Biochemist: How does a nanobody grip a surface where hydrophobic side chains lie among glycines, glutamines and glutamates? It has to cover the greasy parts without stranding polar groups away from water. The target is a YybH family protein from Pseudomonas veronii.

Target sequence: MPSTAPQLEQIKTTLQQIQDLWHQGKADDVVSHYASDAILTGEGIPVVVRGSEQLQQGLAGLLASAPDANFDIRIGRVLAEDVAETWITVSAQSSGLALRALLVWVRIGGAWQIKSESFSAGGSF

Starting nanobody: QVQLQESGGGLVQAGGSLRLSCAASGSTSSIDYMGWYRQAPGKEREFVAAIFKNGGALYADSVKGRFTISRDNAKNTVYLQMNSLKPEDTAVYYCAVKEGFVSRLDYWGQGTQVTVSS

Predicted complex (target, then binder):
């Protein structure tokens, strides 16, 4: 009988917290859910963003571009005890934004943090 | 329908500074971010720096700590302050803008030459 892994339930809760912070415009708090050595890139981002300063700048810019973004997990996979991946849609009504994103998560000190993120245009799965 | 006017290039000694400017005109309301790329002789064009409308900035590793990008939204102008210039920074510098957040529409300037002598 299939069941949702506890790691994925914990990640879903964390992603909802991130979404709430995003909607409140709290970019620094959003960044705190990323690992200190996280990397991020995606369609329209001309570099692989890394390092806490660059990540803060990039995420703050992305938040300002789509402050009403919603995140919806479409596929979740537990890769190891403290490692998981999620494939999500990111959508925003105000801009018409629709993205697919891959997030790789690690659990550090009991908290799930985003270790890697890559996104592309289009929301279909 | 976006026009870009670059200025500020020139010849400078290693260790020196230059400030590049790029003014955007035309249908500028949809510009998501503005930036600079460069192309050195015999090399492919590479990213230098970009700035979001809100002021968030991204840099290539090769220029972090030496270059600063800034933006005047009222003038639709982006600036690149280049300090501690090295001969390796010699290139044609191109202003570029992206229309829309995930838009593939790019507008490019004609480029301005920066030459750093040793």
């Amino acid at each position: 009988m299939p069941s949702t892994a506890p790691q994925l339930e914990q990640i879903k809760t964390t992603l909802q917290q991130i979404q709430d912070l995003w909607h409140q415009g709290k970019a620094d708090d959003v960044v705190s859910h990323y690992a200190s050595d996280a990397i991020l890139t995606g369609e329209g981002i001309p570099v692989v963003v890394r390092g806490s300063e660059q990540l803060q700048q990039g995420l703050a810019g992305l938040l300002a571009s789509a402050p009403d973004a919603n995140f919806d997990i479409r596929i979740g996979r537990v890769l190891a005890e403290d490692v998981a991946e999620t494939w999500i849609t990111v959508s925003a009504q105000s801009s018409g934004l629709a993205l697919r994103a891959l997030l790789v998560w690690v659990r550090i000190g009991g908290a799930w943090q985003i270790k890697s993120e890559s996104f592309s245009a289009g929301g279909s799965f | 329908q976006v026009q870009l006017q670059e200025s500020g290039g020139g010849l400078v000694q290693a260790g020196g500074s230059l400030r590049l400017s790029c003014a955007a005109s035309g249908s500028t309301s949809s510009i998501d971010y503005m930036g600079w790329y460069r192309q050195a002789p015999g090399k492919e064009r590479e990213f230098v720096a970009a700035i979001f409308k809100n002021g968030g900035a991204l840099y290539a590793d090769s220029v972090k700590g030496r270059f600063t990008i800034s933006r005047d939204n009222a003038k639709n102008t982006v600036y690149l302050q280049m300090n501690s210039l090295k001969p390796e920074d010699t290139a044609v510098y191109y202003c570029a803008v992206k229309e829309g957040f995930v838009s593939r529409l790019d507008y490019w300037g004609q480029g301005t030459q920066v030459t750093v002598s040793s």

Structural biologist: The structures here are modelled, so every effect on binding is a prediction rather than a measurement. Numbering runs sequentially along each chain, without an antibody scheme.

Biochemist: What happens in the binder's CDR3 with leucine in place of Gly100 and threonine in place of Val102?

Structural biologist: Predicted affinity increases, and this variant becomes the reference, the design that further edits build on and are compared with. Gly100 has no steady partner, whereas leucine brushes the target's Glu43 to Ile45 loop, Leu62 and Ser65. Threonine trades valine's contacts with target Leu97 and Leu99 for a light touch on Glu43. Between the edits, binder Phe101 gains a backbone hydrogen bond to Glu43 and rests against Leu99. Neither edit can be credited alone.

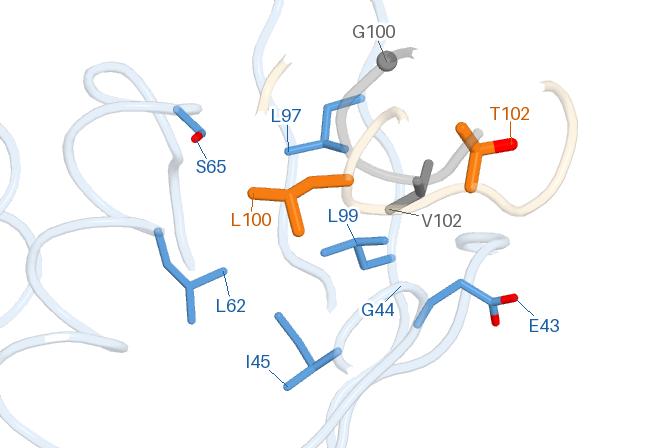
Leucine in place of Gly100 and threonine in place of Val102, old side chains gray and new orange, with target residues including Glu43, Leu62 and Leu97 in blue. Only one of the repeated predictions is pictured each time, with dashes for its possible hydrogen bonds; a bond that most other predictions lack is treated as absent in the text.

Biochemist: And arginine in place of the binder's Glu99?

Structural biologist: Computed binding goes up, so the edit stays. Glutamate has no stable target contact, and arginine only grazes target Gly44. Binder Asp32 regains a hydrogen bond to target Ser65 lost in the previous variant. Reversing the charge may suit a loop that carries target Glu43, though no salt bridge appears.

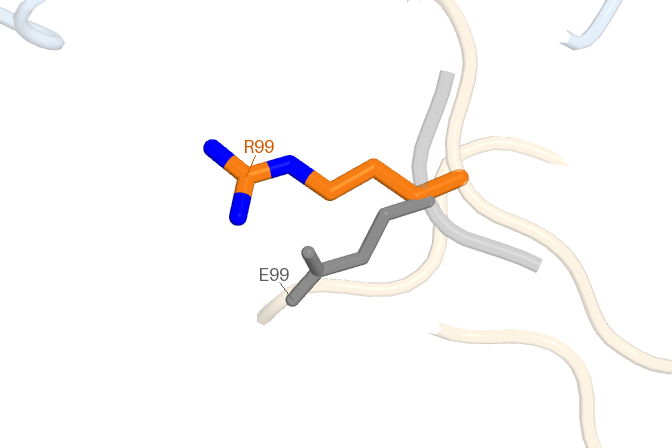
Arginine in place of Glu99, with no target residue close enough to draw.

Biochemist: What about arginine in place of Asp106, further along CDR3?

Structural biologist: That is predicted to be very harmful, and it is dropped. Neither side chain steadily contacts the target, but binder Leu100 loses target Leu62 and the Asp32 hydrogen bond goes. Perhaps another positive charge near binder Lys98 and Arg99 disturbs the loop.

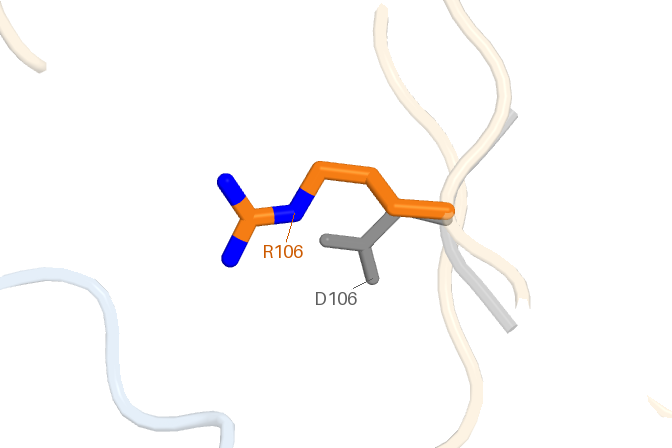
Arginine in place of Asp106, with no target residue in drawing range.

Biochemist: In CDR2, how does proline in place of Ala57 fare?

Structural biologist: It underperforms in silico, so alanine stays. Alanine's backbone hydrogen-bonds to target Gln57, while proline merely lies against that residue. Proline has no amide hydrogen and restricts the backbone, either of which could cost the bond.

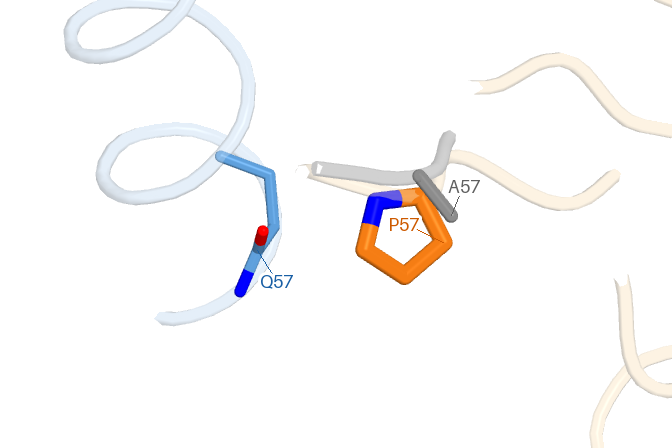
Proline in place of Ala57, with target Gln57.

Biochemist: And threonine in place of Asn54, in the same loop?

Structural biologist: Predicted affinity decreases, and the reference stands. Asparagine sits against target Ala64, whereas threonine only skims Ala60, Gly61 and Ala64. Its shorter, branched side chain probably fits this flat helix face less well.

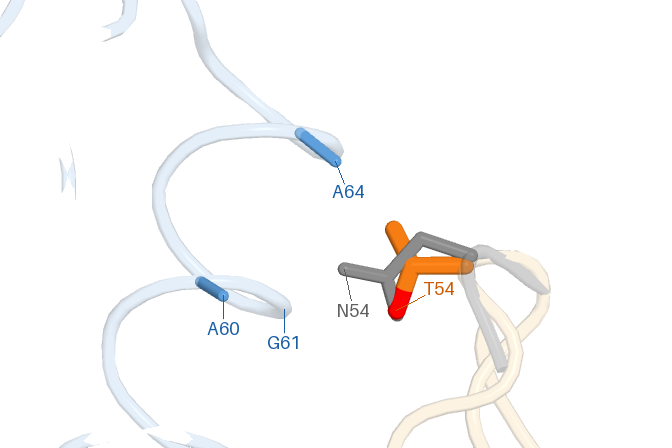
Threonine in place of Asn54, with target Ala60, Gly61 and Ala64.

Biochemist: What does glutamate in place of CDR2's Leu58 do?

Structural biologist: Computed binding goes down sharply, and leucine is retained. Leucine nestles against target Pro46, Val49 and Gln54, and a charge is probably costly to bury on that largely nonpolar patch. The variant cannot be placed reliably on the target, so its contacts are unknown.

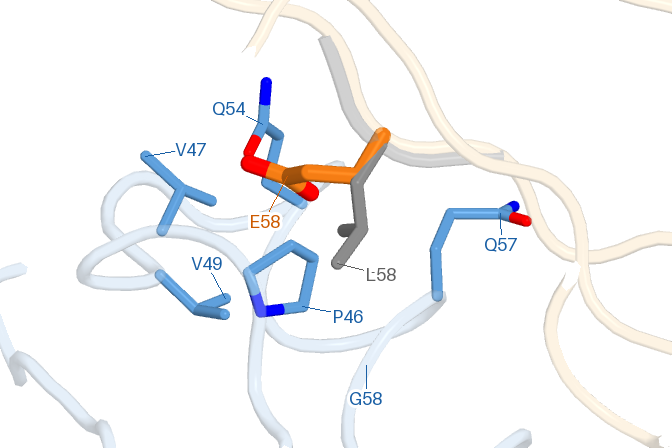
Glutamate in place of Leu58, laid onto the reference's pose, with target residues including Pro46, Val49 and Gln54.

Biochemist: Suppose the binder has both proline in place of Ala57 and arginine in place of Asp106?

Structural biologist: The pair underperforms badly in silico and is set aside. Proline again forfeits the hydrogen bond to target Gln57, arginine finds no steady partner, and binder Leu100 again loses target Leu62. New hydrogen bonds from binder Ser103 to target Glu43 apparently fail to compensate.

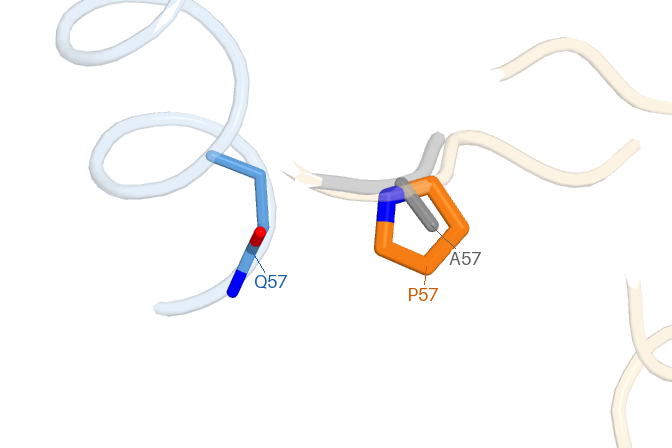
Proline in place of Ala57 in the paired variant, with target Gln57.

Biochemist: How about leucine in place of Gly56 with aspartate in place of Leu58, both in CDR2?

Structural biologist: Predicted affinity decreases greatly, and neither is kept. In the reference, Gly56 just reaches target Gln57 and Leu58 covers its patch, but the variant has no trustworthy pose. An acid at position 58 is again a suspect, although the bulk added at 56 could also matter.

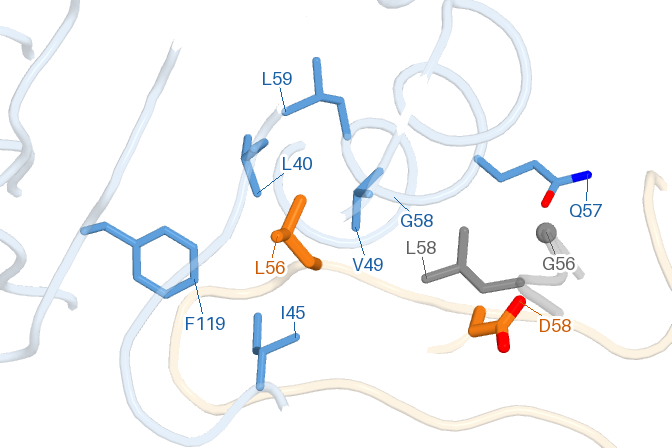
Leucine in place of Gly56 and aspartate in place of Leu58, with target residues including Ile45, Val49 and Gln57.

Biochemist: Back in CDR3, what of glutamine in place of Thr102?

Structural biologist: It is predicted to be harmful, so threonine remains. Threonine lightly touches target Glu43 and Gly44, and glutamine only Glu43. So small a difference doesn't really explain the result.

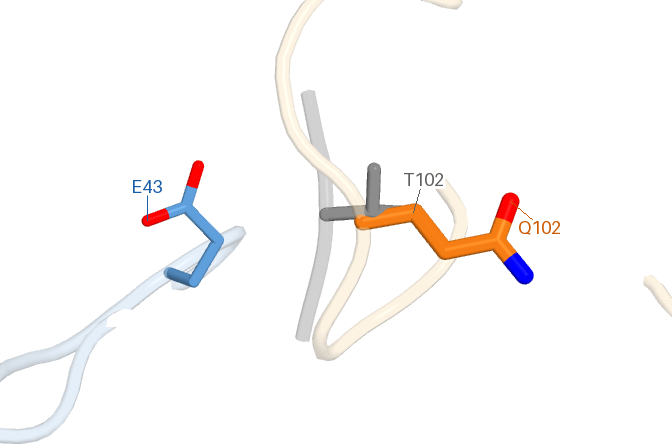
Glutamine in place of Thr102, with target Glu43.

Biochemist: And serine in place of Gly56 in CDR2, with glycine in place of Lys98 in CDR3?

Structural biologist: This variant outperforms the reference in silico and replaces it. Serine settles against target Gln57, which glycine hardly reaches, while position 98 has no steady contact either way. Binder Tyr37 gains a hydrogen bond to the backbone of target Pro46, binder Ala50 meets that proline, and Leu58 exchanges target Pro46 and Val49 for Gln57. The interface seems to resettle, and this variant alone cannot divide the credit.

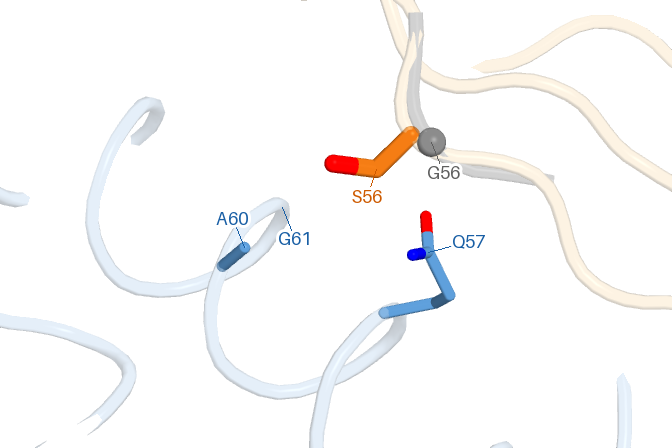
Serine in place of Gly56, with target Gln57, Ala60 and Gly61.

Biochemist: On this reference, what does arginine in place of Asp106 do?

Structural biologist: Now it is predicted to be helpful, and it is carried forward. Where aspartate has no steady contact, arginine brushes target Ile45 and Pro46, though binder Tyr33 loses its hydrogen bond to target Gly44. Removing Lys98 plausibly relieves crowding or repulsion, which would explain the reversal, but Ser56 is new too.

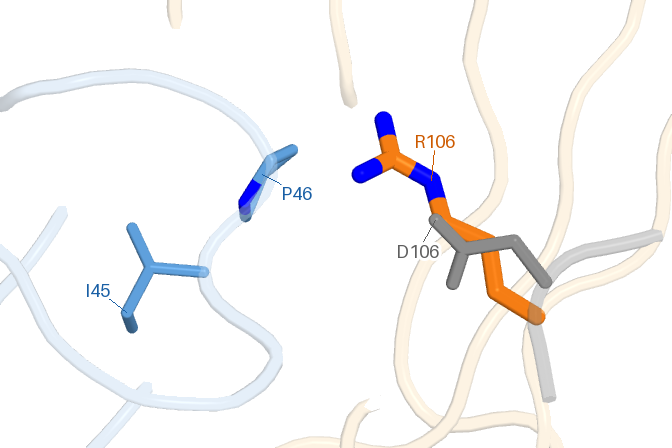
Arginine in place of Asp106, with target Ile45 and Pro46.

Biochemist: In CDR1, what about valine in place of Tyr33?

Structural biologist: Computed binding is about level, so the reference stands. Both side chains lie against target Pro46, suggesting that a smaller nonpolar group suffices, even though binder Leu100 loses its contact with target Ile45.

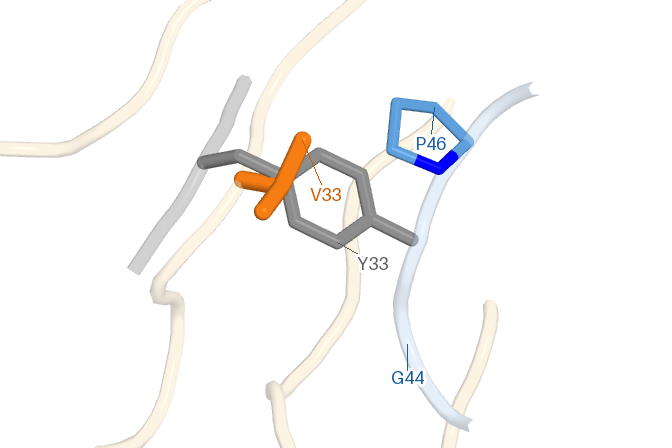
Valine in place of Tyr33, with target Gly44 and Pro46.

Biochemist: And glycine in place of the binder's Ser56?

Structural biologist: Predicted affinity decreases, so serine stays. Contact with target Gln57 fades to a graze, and binder Asn54 loses its hydrogen bond to the backbone of target Ala60. This isolates a contribution from serine, perhaps through steadying CDR2 against the helix.

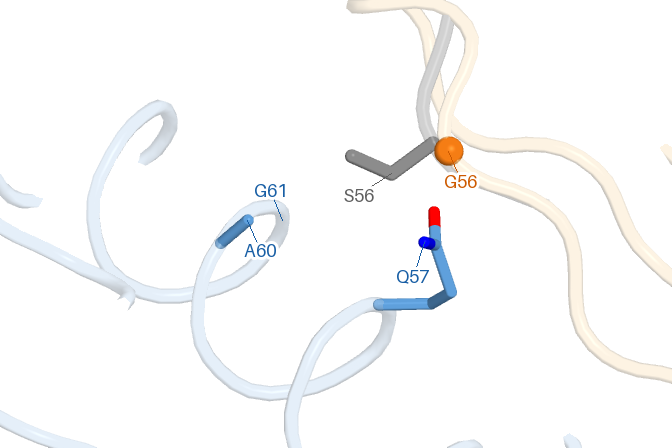
Glycine in place of Ser56, with target Gln57, Ala60 and Gly61.

Biochemist: What if the binder has leucine in place of Tyr33 and valine in place of Thr102?

Structural biologist: Together they are predicted to be harmless but no improvement, and neither is adopted. Leucine touches target Gly44 and Pro46 only lightly, and valine skims Glu43 and Ala121. Binder Phe52 gains target Ile45 and Leu62, while binder Tyr37 and Ala50 lose their links to Pro46. The gains and losses may cancel.

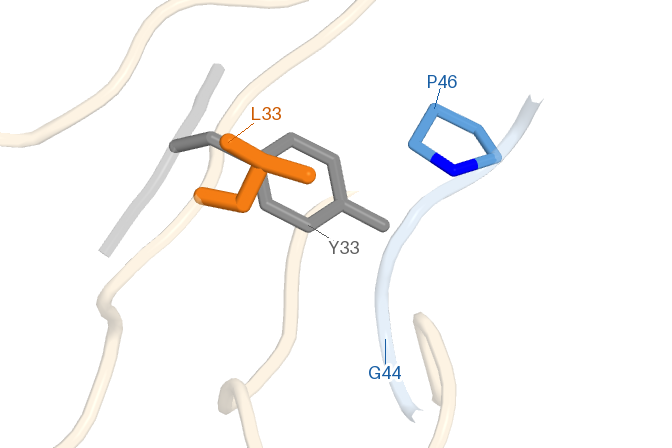
Leucine in place of Tyr33, with target Gly44 and Pro46.

Biochemist: How does asparagine in place of CDR2's Tyr59 fare?

Structural biologist: Predicted affinity hardly moves, and tyrosine is retained. Both residues hydrogen-bond to target Gln54 through their backbone, which probably explains why the swap matters little.

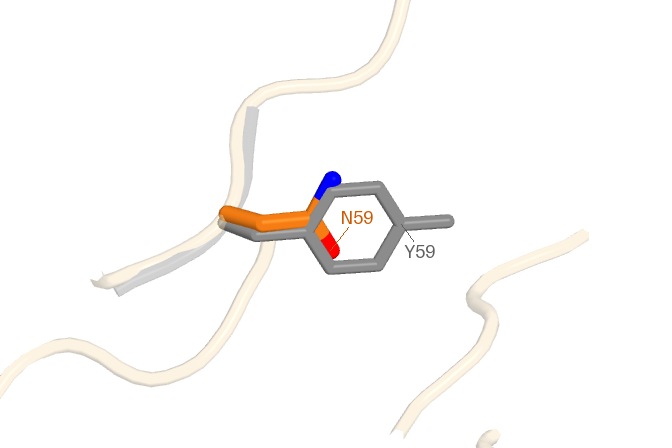
Asparagine in place of Tyr59, with no target residue near enough to draw.

Biochemist: And glutamine in place of the binder's Ala57?

Structural biologist: It roughly ties the reference in silico and is not carried forward. Unlike proline, glutamine preserves the backbone hydrogen bond to target Gln57, which seems to be what counts here. Binder Ser56 adds a hydrogen bond to that target residue's backbone, without evident benefit.

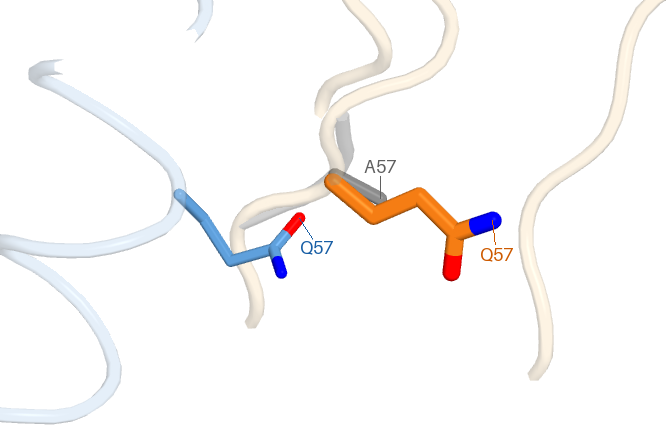
Glutamine in place of Ala57, with target Gln57.

Biochemist: Which design comes out best overall?

Structural biologist: The one carrying Ser56, Gly98, Arg99, Leu100, Thr102 and Arg106. It far outperforms the starting nanobody in silico, and its interface is predicted with confidence.

Final sequence: QVQLQESGGGLVQAGGSLRLSCAASGSTSSIDYMGWYRQAPGKEREFVAAIFKNGSALYADSVKGRFTISRDNAKNTVYLQMNSLKPEDTAVYYCAVGRLFTSRLRYWGQGTQVTVSS

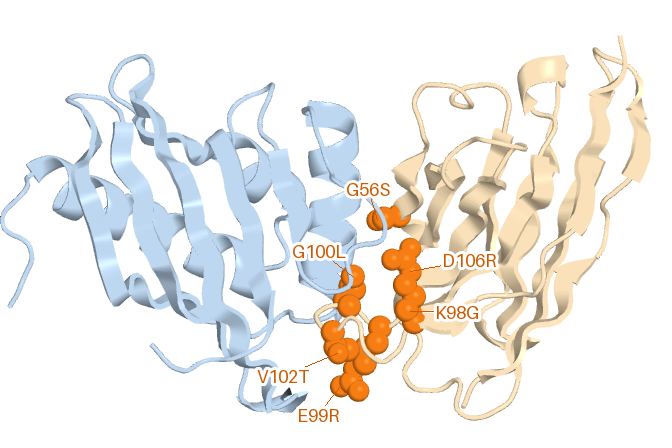
The whole final complex, target pale blue and binder pale orange, with side chains that differ from the start as orange spheres.

Biochemist: So what does this target want from a binder?

Structural biologist: The predictions favor a hydrophobic CDR3 tip: Leu100 against target Ile45 and Leu62, and Phe101 among target Leu62, Ala66, Leu97, Leu99 and Phe119, with its backbone bonded to Glu43. Binder Tyr33, Tyr37, Phe47 and Ala50 surround target Pro46, and position 33 tolerates smaller nonpolar residues.

Along the target's helix, they favor the binder's aromatic Phe52 over the glycines, asparagine at 54, serine at 56 and leucine at 58. Positions 57 and 59 supply backbone hydrogen bonds, and binder Lys64 pairs with target Glu53.

They disfavor acids at binder position 58, proline at 57, threonine at 54 and glutamine at 102. Positive charge depends on its surroundings: arginine is favored over glutamate at 99, but at 106 it is favored only once Gly98 and Ser56 are present.